Mutating a nanobody against a MORN repeat protein

An aspartate sits in a loop near the start of the target chain, with a tyrosine two places away on either side. It belongs to a MORN repeat protein from Prevotellaceae, and our binder is a 117-residue nanobody. Every structure and binding effect here is a computed estimate, and none has been checked by experiment.

Target: MAKYDDGYLKRRQINGALFGELRYYFLNGNLQQLGEYYSRDFECGIWKEYDIEGHLLKEVNKDEPYKQFSWQKVLLFTKKKDIDLNDERTYVGRYIDESNIPCWDISWHKKGEGFGRNVVIDARNGRIINETISCMEK

Starting nanobody: QVQLQESGGGLVQAGGSLRLSCKASGITLSRFDTTWYRQAPGKERELVALILSSGATDTVDSVKGRFTISRDNVQNTVYLEMNNLKPEDTAVYYCNALHVLRDLEYWGQGTQVTVSS

Predicted starting complex, target first:
Amino acid sequence: MAKYDDGYLKRRQINGALFGELRYYFLNGNLQQLGEYYSRDFECGIWKEYDIEGHLLKEVNKDEPYKQFSWQKVLLFTKKKDIDLNDERTYVGRYIDESNIPCWDISWHKKGEGFGRNVVIDARNGRIINETISCMEK
Amino acid sequence: QVQLQESGGGLVQAGGSLRLSCKASGITLSRFDTTWYRQAPGKERELVALILSSGATDTVDSVKGRFTISRDNVQNTVYLEMNNLKPEDTAVYYCNALHVLRDLEYWGQGTQVTVSS
């Protein structure tokens, strides 16, 4: 459950699971939006939006911009790099950049190293477009 | 450092208007759900209005039609325009910013609104 007492937002995620469900409510208590999210990083899947009277207004596929380099391919990347998706320092995000390019943004720490690693992947083709090493975290 | 700074409170007569501001630094409010809460002495804090990162807004029934929440992304500021103020609106008003997925939450220090009858 979300931590807010006001009831406009509820999160539901089974402990240890990577995916959860978000529900937003109008303050009158009616459902406003419903969809899935990955861990703490991105909204995903089909999101449904409703009007205040409960009618479905639209569905938005949050995965559509990333379909050519999907979550399954990201998962393969994480396995190849021995990335622990349950590590609190692991971040798997995505965004559309200012040139309208869909990107995956992955940060992690490898055991035994005193620094973090980051890659940005072009979701159109899977190519690494930026790769950095950061000493900001241990 | 993340900072939310409320301003615009004060003393006003019933029927009057005030505009509260919540200016943020260290975070971009358009990526957060921003909520105005208020707390009167001896009472629990209550939600008044919210604006989601998407821009969608809502207000509680007790202030509907009187209060309007908005966001200026250039100024990185969320506003609460309060009209037709009543003595029961007297409270400290707090700005809250929440990043839902990261579970990052920030609070301002609050601004006093006092409505005299």

Numbering runs sequentially along each chain, without an antibody scheme. The aspartate is target D6, initially met by binder framework residues Y37 and L47. Of the binding loops, CDR1 and CDR2 gather around target Y8 and L27, while CDR3 reaches L9, L22 and F42. Each design is made from the best so far, the working design, and compared with it.

What does R102G do in CDR3? Prediction: it is strongly deleterious. Binder R102 only grazes target R40, D41 and Y91, yet with glycine the model cannot place the nanobody reliably. Such light contacts explain little, though glycine may loosen the loop.

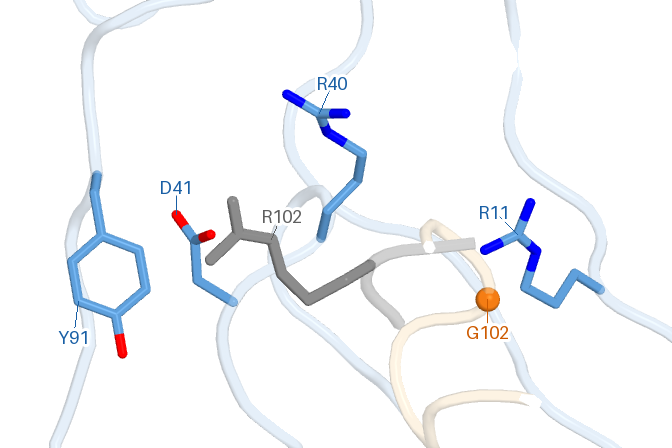
R102G overlaid on the earlier pose, with the old side chain gray, the new residue orange and target R11, R40, D41 and Y91 blue. Here and below, any dashes link polar atoms that lie close in one sampled model; the description keeps to bonds found in a majority of the models.

How does V100I fare in the same loop? Prediction: a much weaker binder is expected. Binder V100 rests against target L9 and L22, and its backbone hydrogen-bonds to R11. Isoleucine yields no dependable pose, perhaps because its extra carbon lacks room.

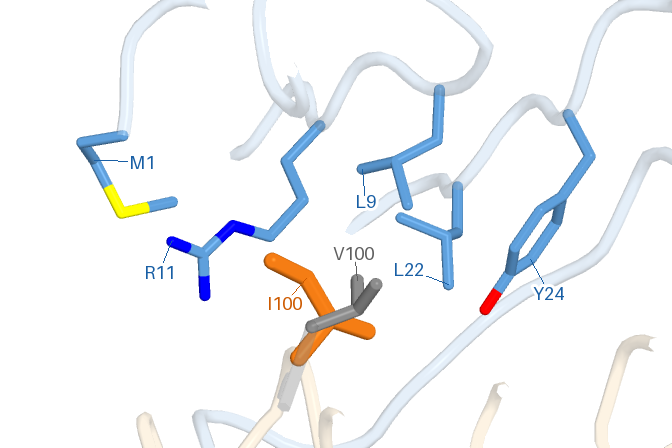
V100I beside target L9, R11, L22 and Y24.

What about D58N in CDR2? Prediction: this design is less likely to bind, by the model. Binder D58 touches target L27 and hydrogen-bonds to its backbone. The neutral amide leaves the placement uncertain, so the contacts offer no clear cause.

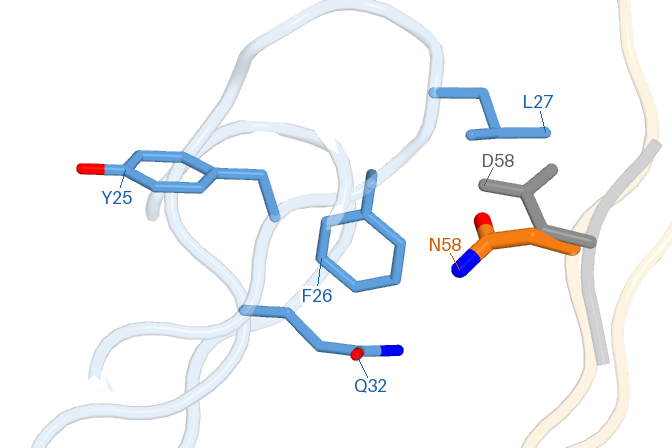
D58N near target Y25, F26, L27 and Q32.

What follows from L101K in CDR3? Prediction: the mutation is highly deleterious. Binder L101 lies against target Y37, R40 and F42, and the lysine variant finds no convincing fit. A positive charge probably suits this aromatic patch, with its arginine, poorly.

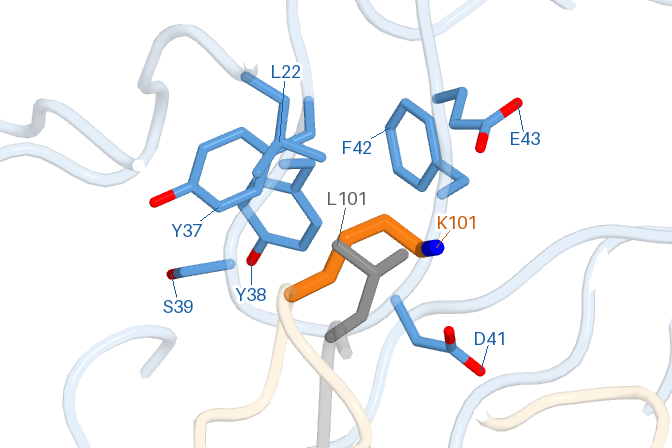
L101K among target L22, Y37, D41, F42 and E43.

What happens with D33K in CDR1 and A56S in CDR2? Prediction: this is expected to be a stronger binder, and it becomes the working design. Binder D33 hydrogen-bonds to target Y8, whereas K33 forms a salt bridge with D6 and a hydrogen bond with Q32. Binder A56 only brushes target Q32, whereas S56 hydrogen-bonds to E49.

The whole nanobody shifts, with its L47 and L50 moving from target L27 to F26, its L50 leaving Y8, and its T35 bonding to D6. Both new side chains complement target acids, and neither can take the credit alone.

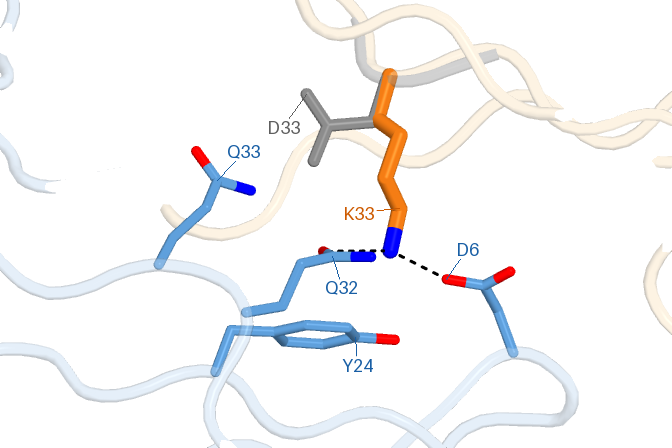
D33K near target D6, Y24, Q32 and Q33, with the old binder overlaid on the new pose.

What does D58N do in this background? Prediction: it is beneficial, and it joins D33K and A56S in the working design. After the shift, binder D58 sits close to another negative charge, target D51. Asparagine keeps the hydrogen bond to the target's I52 backbone, adds one to the Y50 backbone and lies against F26 and D51. Relief of repulsion and a new donor group plausibly explain why the same mutation now helps.

Elsewhere, binder K33 gains a hydrogen bond to target Y24 and binder R45 a salt bridge to D5, while binder T35 and L47 let go of D6 and F26, respectively.

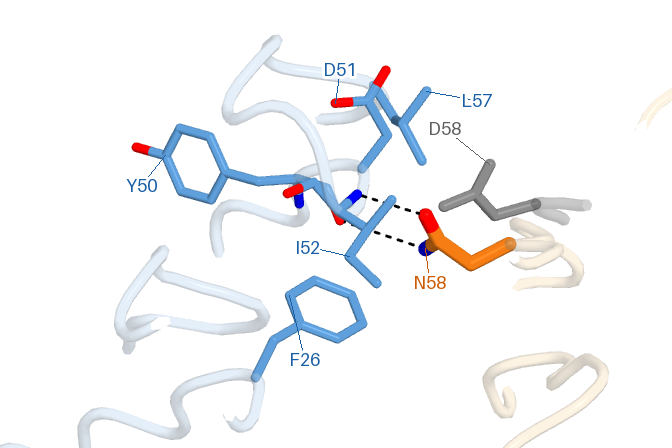
D58N beside target F26, Y50, D51 and I52.

How do T57I in CDR2 and L98M in CDR3 fare together? Prediction: the pair is neutral, and neither is kept. Either residue at binder position 57 merely skims target L57, and methionine covers target Y4 and Y24 as leucine does.

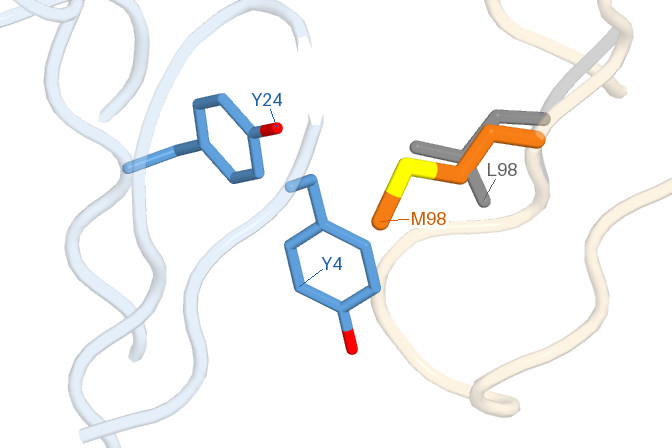
L98M with target Y4 and Y24.

What if L98M comes with N58F? Prediction: binding is far less likely, by the model. Binder M98 still meets the same tyrosines. F58 touches target F26 and I52, but its ring cannot make asparagine's hydrogen bonds to the backbone, and the salt bridge from binder K64 to target E53 also goes. These losses may explain the result, although N58F is not tested alone.

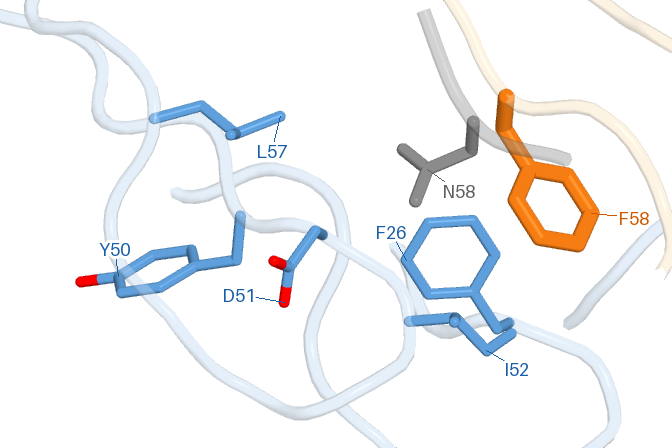
N58F beside target F26, Y50, D51 and I52.

How does N58Q compare? Prediction: it is expected to be a much weaker binder. Glutamine still touches target D51 but loses F26 and the bonds to Y50 and I52, and binder K64 parts from target E53. The amide apparently needs to sit at asparagine's shorter reach.

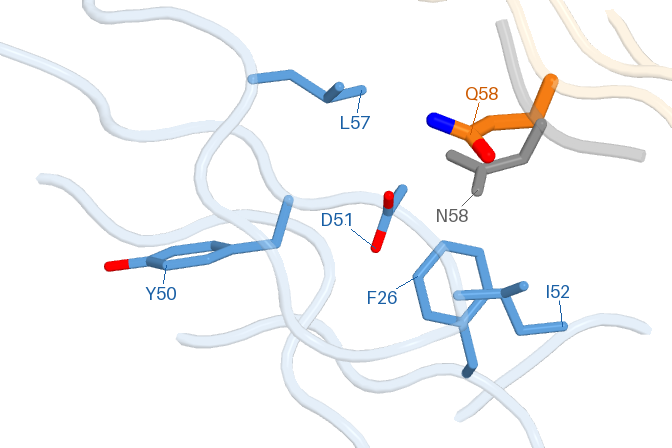
N58Q with target F26, Y50, D51 and I52.

What is the effect of S54D in CDR2? Prediction: it is strongly deleterious. Binder S54 hydrogen-bonds to target E49 and, through its backbone, to K58. With aspartate, no trustworthy pose emerges. Replacing a hydroxyl donor with an acid probably turns the E49 contact into a repulsion.

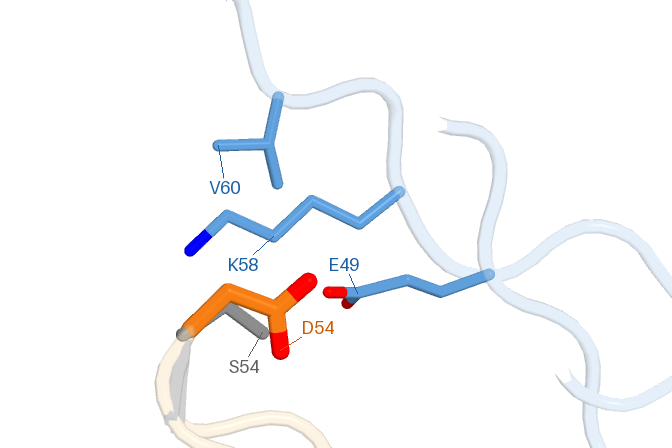
S54D overlaid on the earlier pose, near target E49, K58 and V60.

What about S53T in CDR2 with L101F in CDR3? Prediction: a weaker binder is expected. Binder position 53 stays at the fringe of target K62. F101 keeps leucine's contacts with target R11, Y37, F42 and E43 and adds L22 and D41, but binder V100 loses target L9 and binder K64 loses E53. The larger ring may displace its neighbor, though the two mutations cannot be separated.

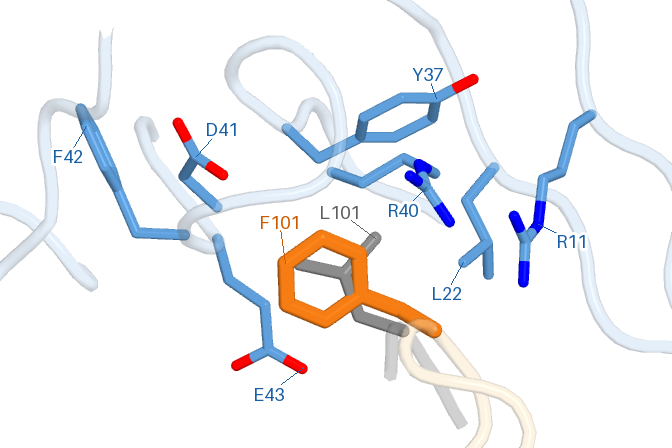
L101F among target R11, L22, Y37, D41, F42 and E43.

What do N58R and V100A do together? Prediction: the design is much less likely to bind, by the model. Binder N58 bonds to the target backbone, and V100 nestles against target L9, L22 and Y24. The variant has no settled placement. Arginine may be too long and alanine too small, but either could be responsible.

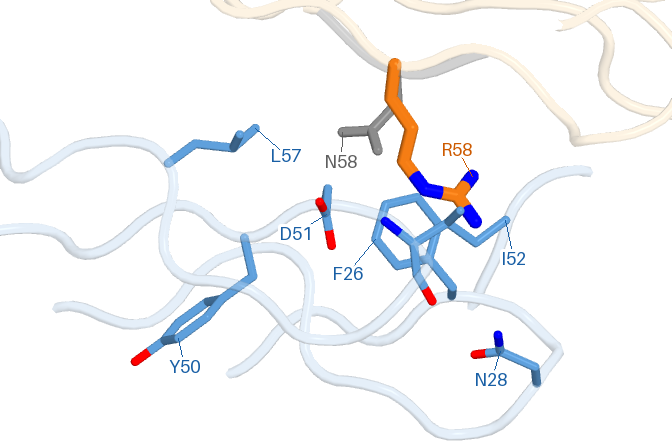
N58R overlaid on the earlier pose, near target F26, Y50, D51 and I52.

How does K33E fare? Prediction: the mutation is highly deleterious. Binder K33 pairs with target D6 and hydrogen-bonds to Y24 and Q32. The glutamate variant cannot be positioned with confidence, plausibly because it sets acid against acid.

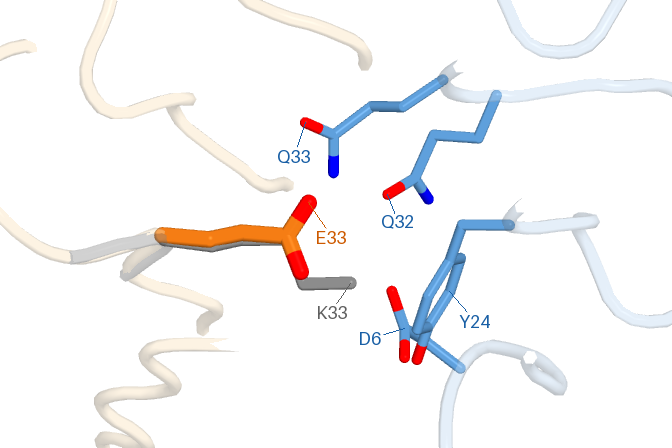
K33E overlaid on the earlier pose, beside target D6, Y24, Q32 and Q33.

And K33Y? Prediction: this is expected to be a far weaker binder. Its pose is also unresolved. Tyrosine can donate a hydrogen bond, but it has no charge to offer target D6, and its ring may fit badly between Y24 and Q32.

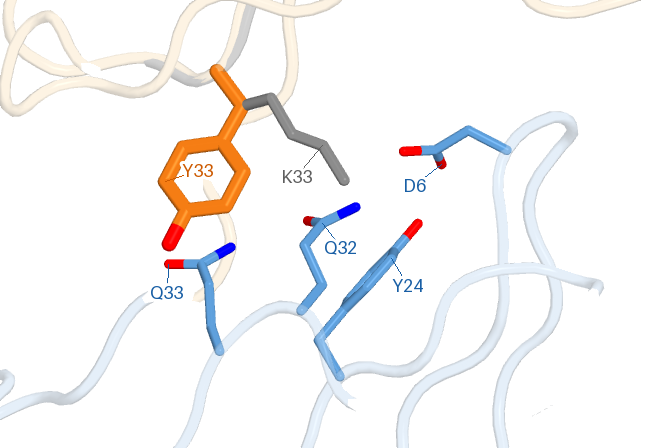
K33Y overlaid on the earlier pose, near target D6, Y24, Q32 and Q33.

What does K33R do? Prediction: it is strongly deleterious. Arginine keeps the salt bridge to target D6 and the bond to Q32, and adds a bond to Q33, but it only leans on Y24 where lysine hydrogen-bonds. Binder R31 loses its bond to the target's I96 backbone, and binder N58 loses Y50 and D51. Positive charge seems insufficient, with the bulkier group perhaps nudging other contacts out of line.

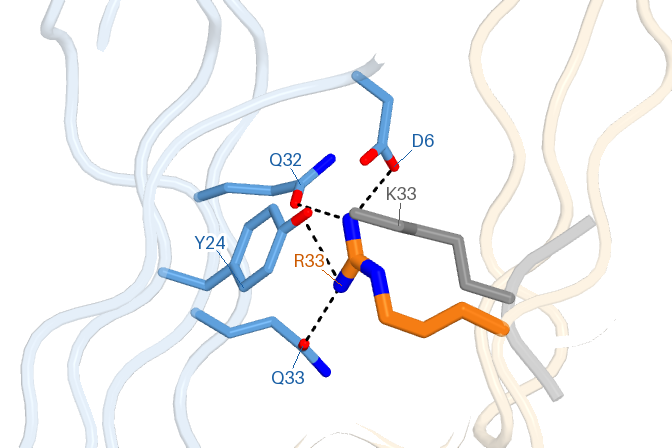
K33R with target D6, Y24, Q32 and Q33.

What comes of R31S in CDR1? Prediction: it is neutral, and the working design keeps R31. Serine gives up the hydrogen bond to the target's I96 backbone and makes no lasting contact of its own, which suggests that this bond contributes little.

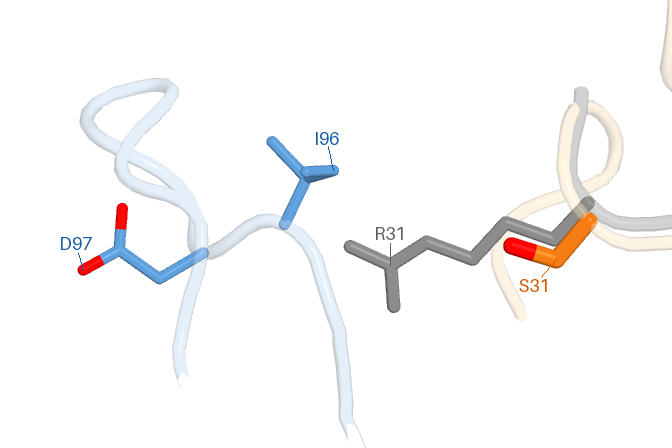
R31S near target I96 and D97.

The best design overall carries D33K, A56S and D58N. It is expected to be a much stronger binder than the starting nanobody, and its interface is modeled with confidence.

Final nanobody: QVQLQESGGGLVQAGGSLRLSCKASGITLSRFKTTWYRQAPGKERELVALILSSGSTNTVDSVKGRFTISRDNVQNTVYLEMNNLKPEDTAVYYCNALHVLRDLEYWGQGTQVTVSS

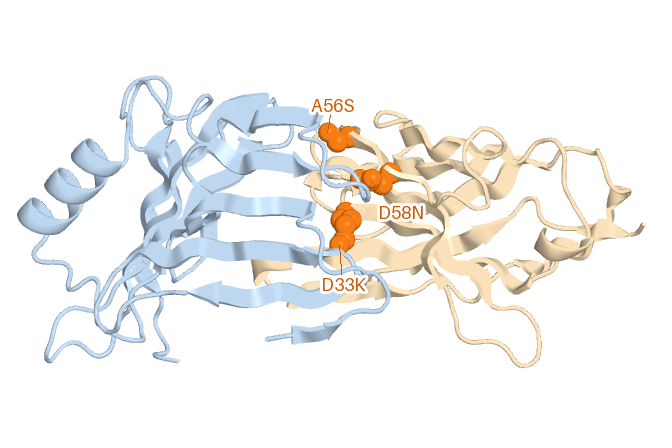
The final complex, with the target pale blue, the binder pale orange and side chains that differ from the start as orange spheres.

Against this target, the predictions favor a binder that meets acidic residues with donors of well-matched length. That means lysine at binder position 33 for target D6, Y24 and Q32, and asparagine at 58 for the backbone flanking target D51, once the nanobody sits in its shifted pose. Serines at 54 and 56 serve target E49, though the benefit of S56 is never isolated. In CDR3, the predictions favor moderately sized hydrophobic residues, with valine at 100 against target L9, L22 and Y24, and leucine at 101 against target Y37 and F42.

Binder positions 31, 57 and 98 appear to tolerate the changes tried. The model disfavors acids at 33 or 54, lysine at 101, glycine at 102, and larger side chains at 33, 58 or 100, even when the swap looks conservative.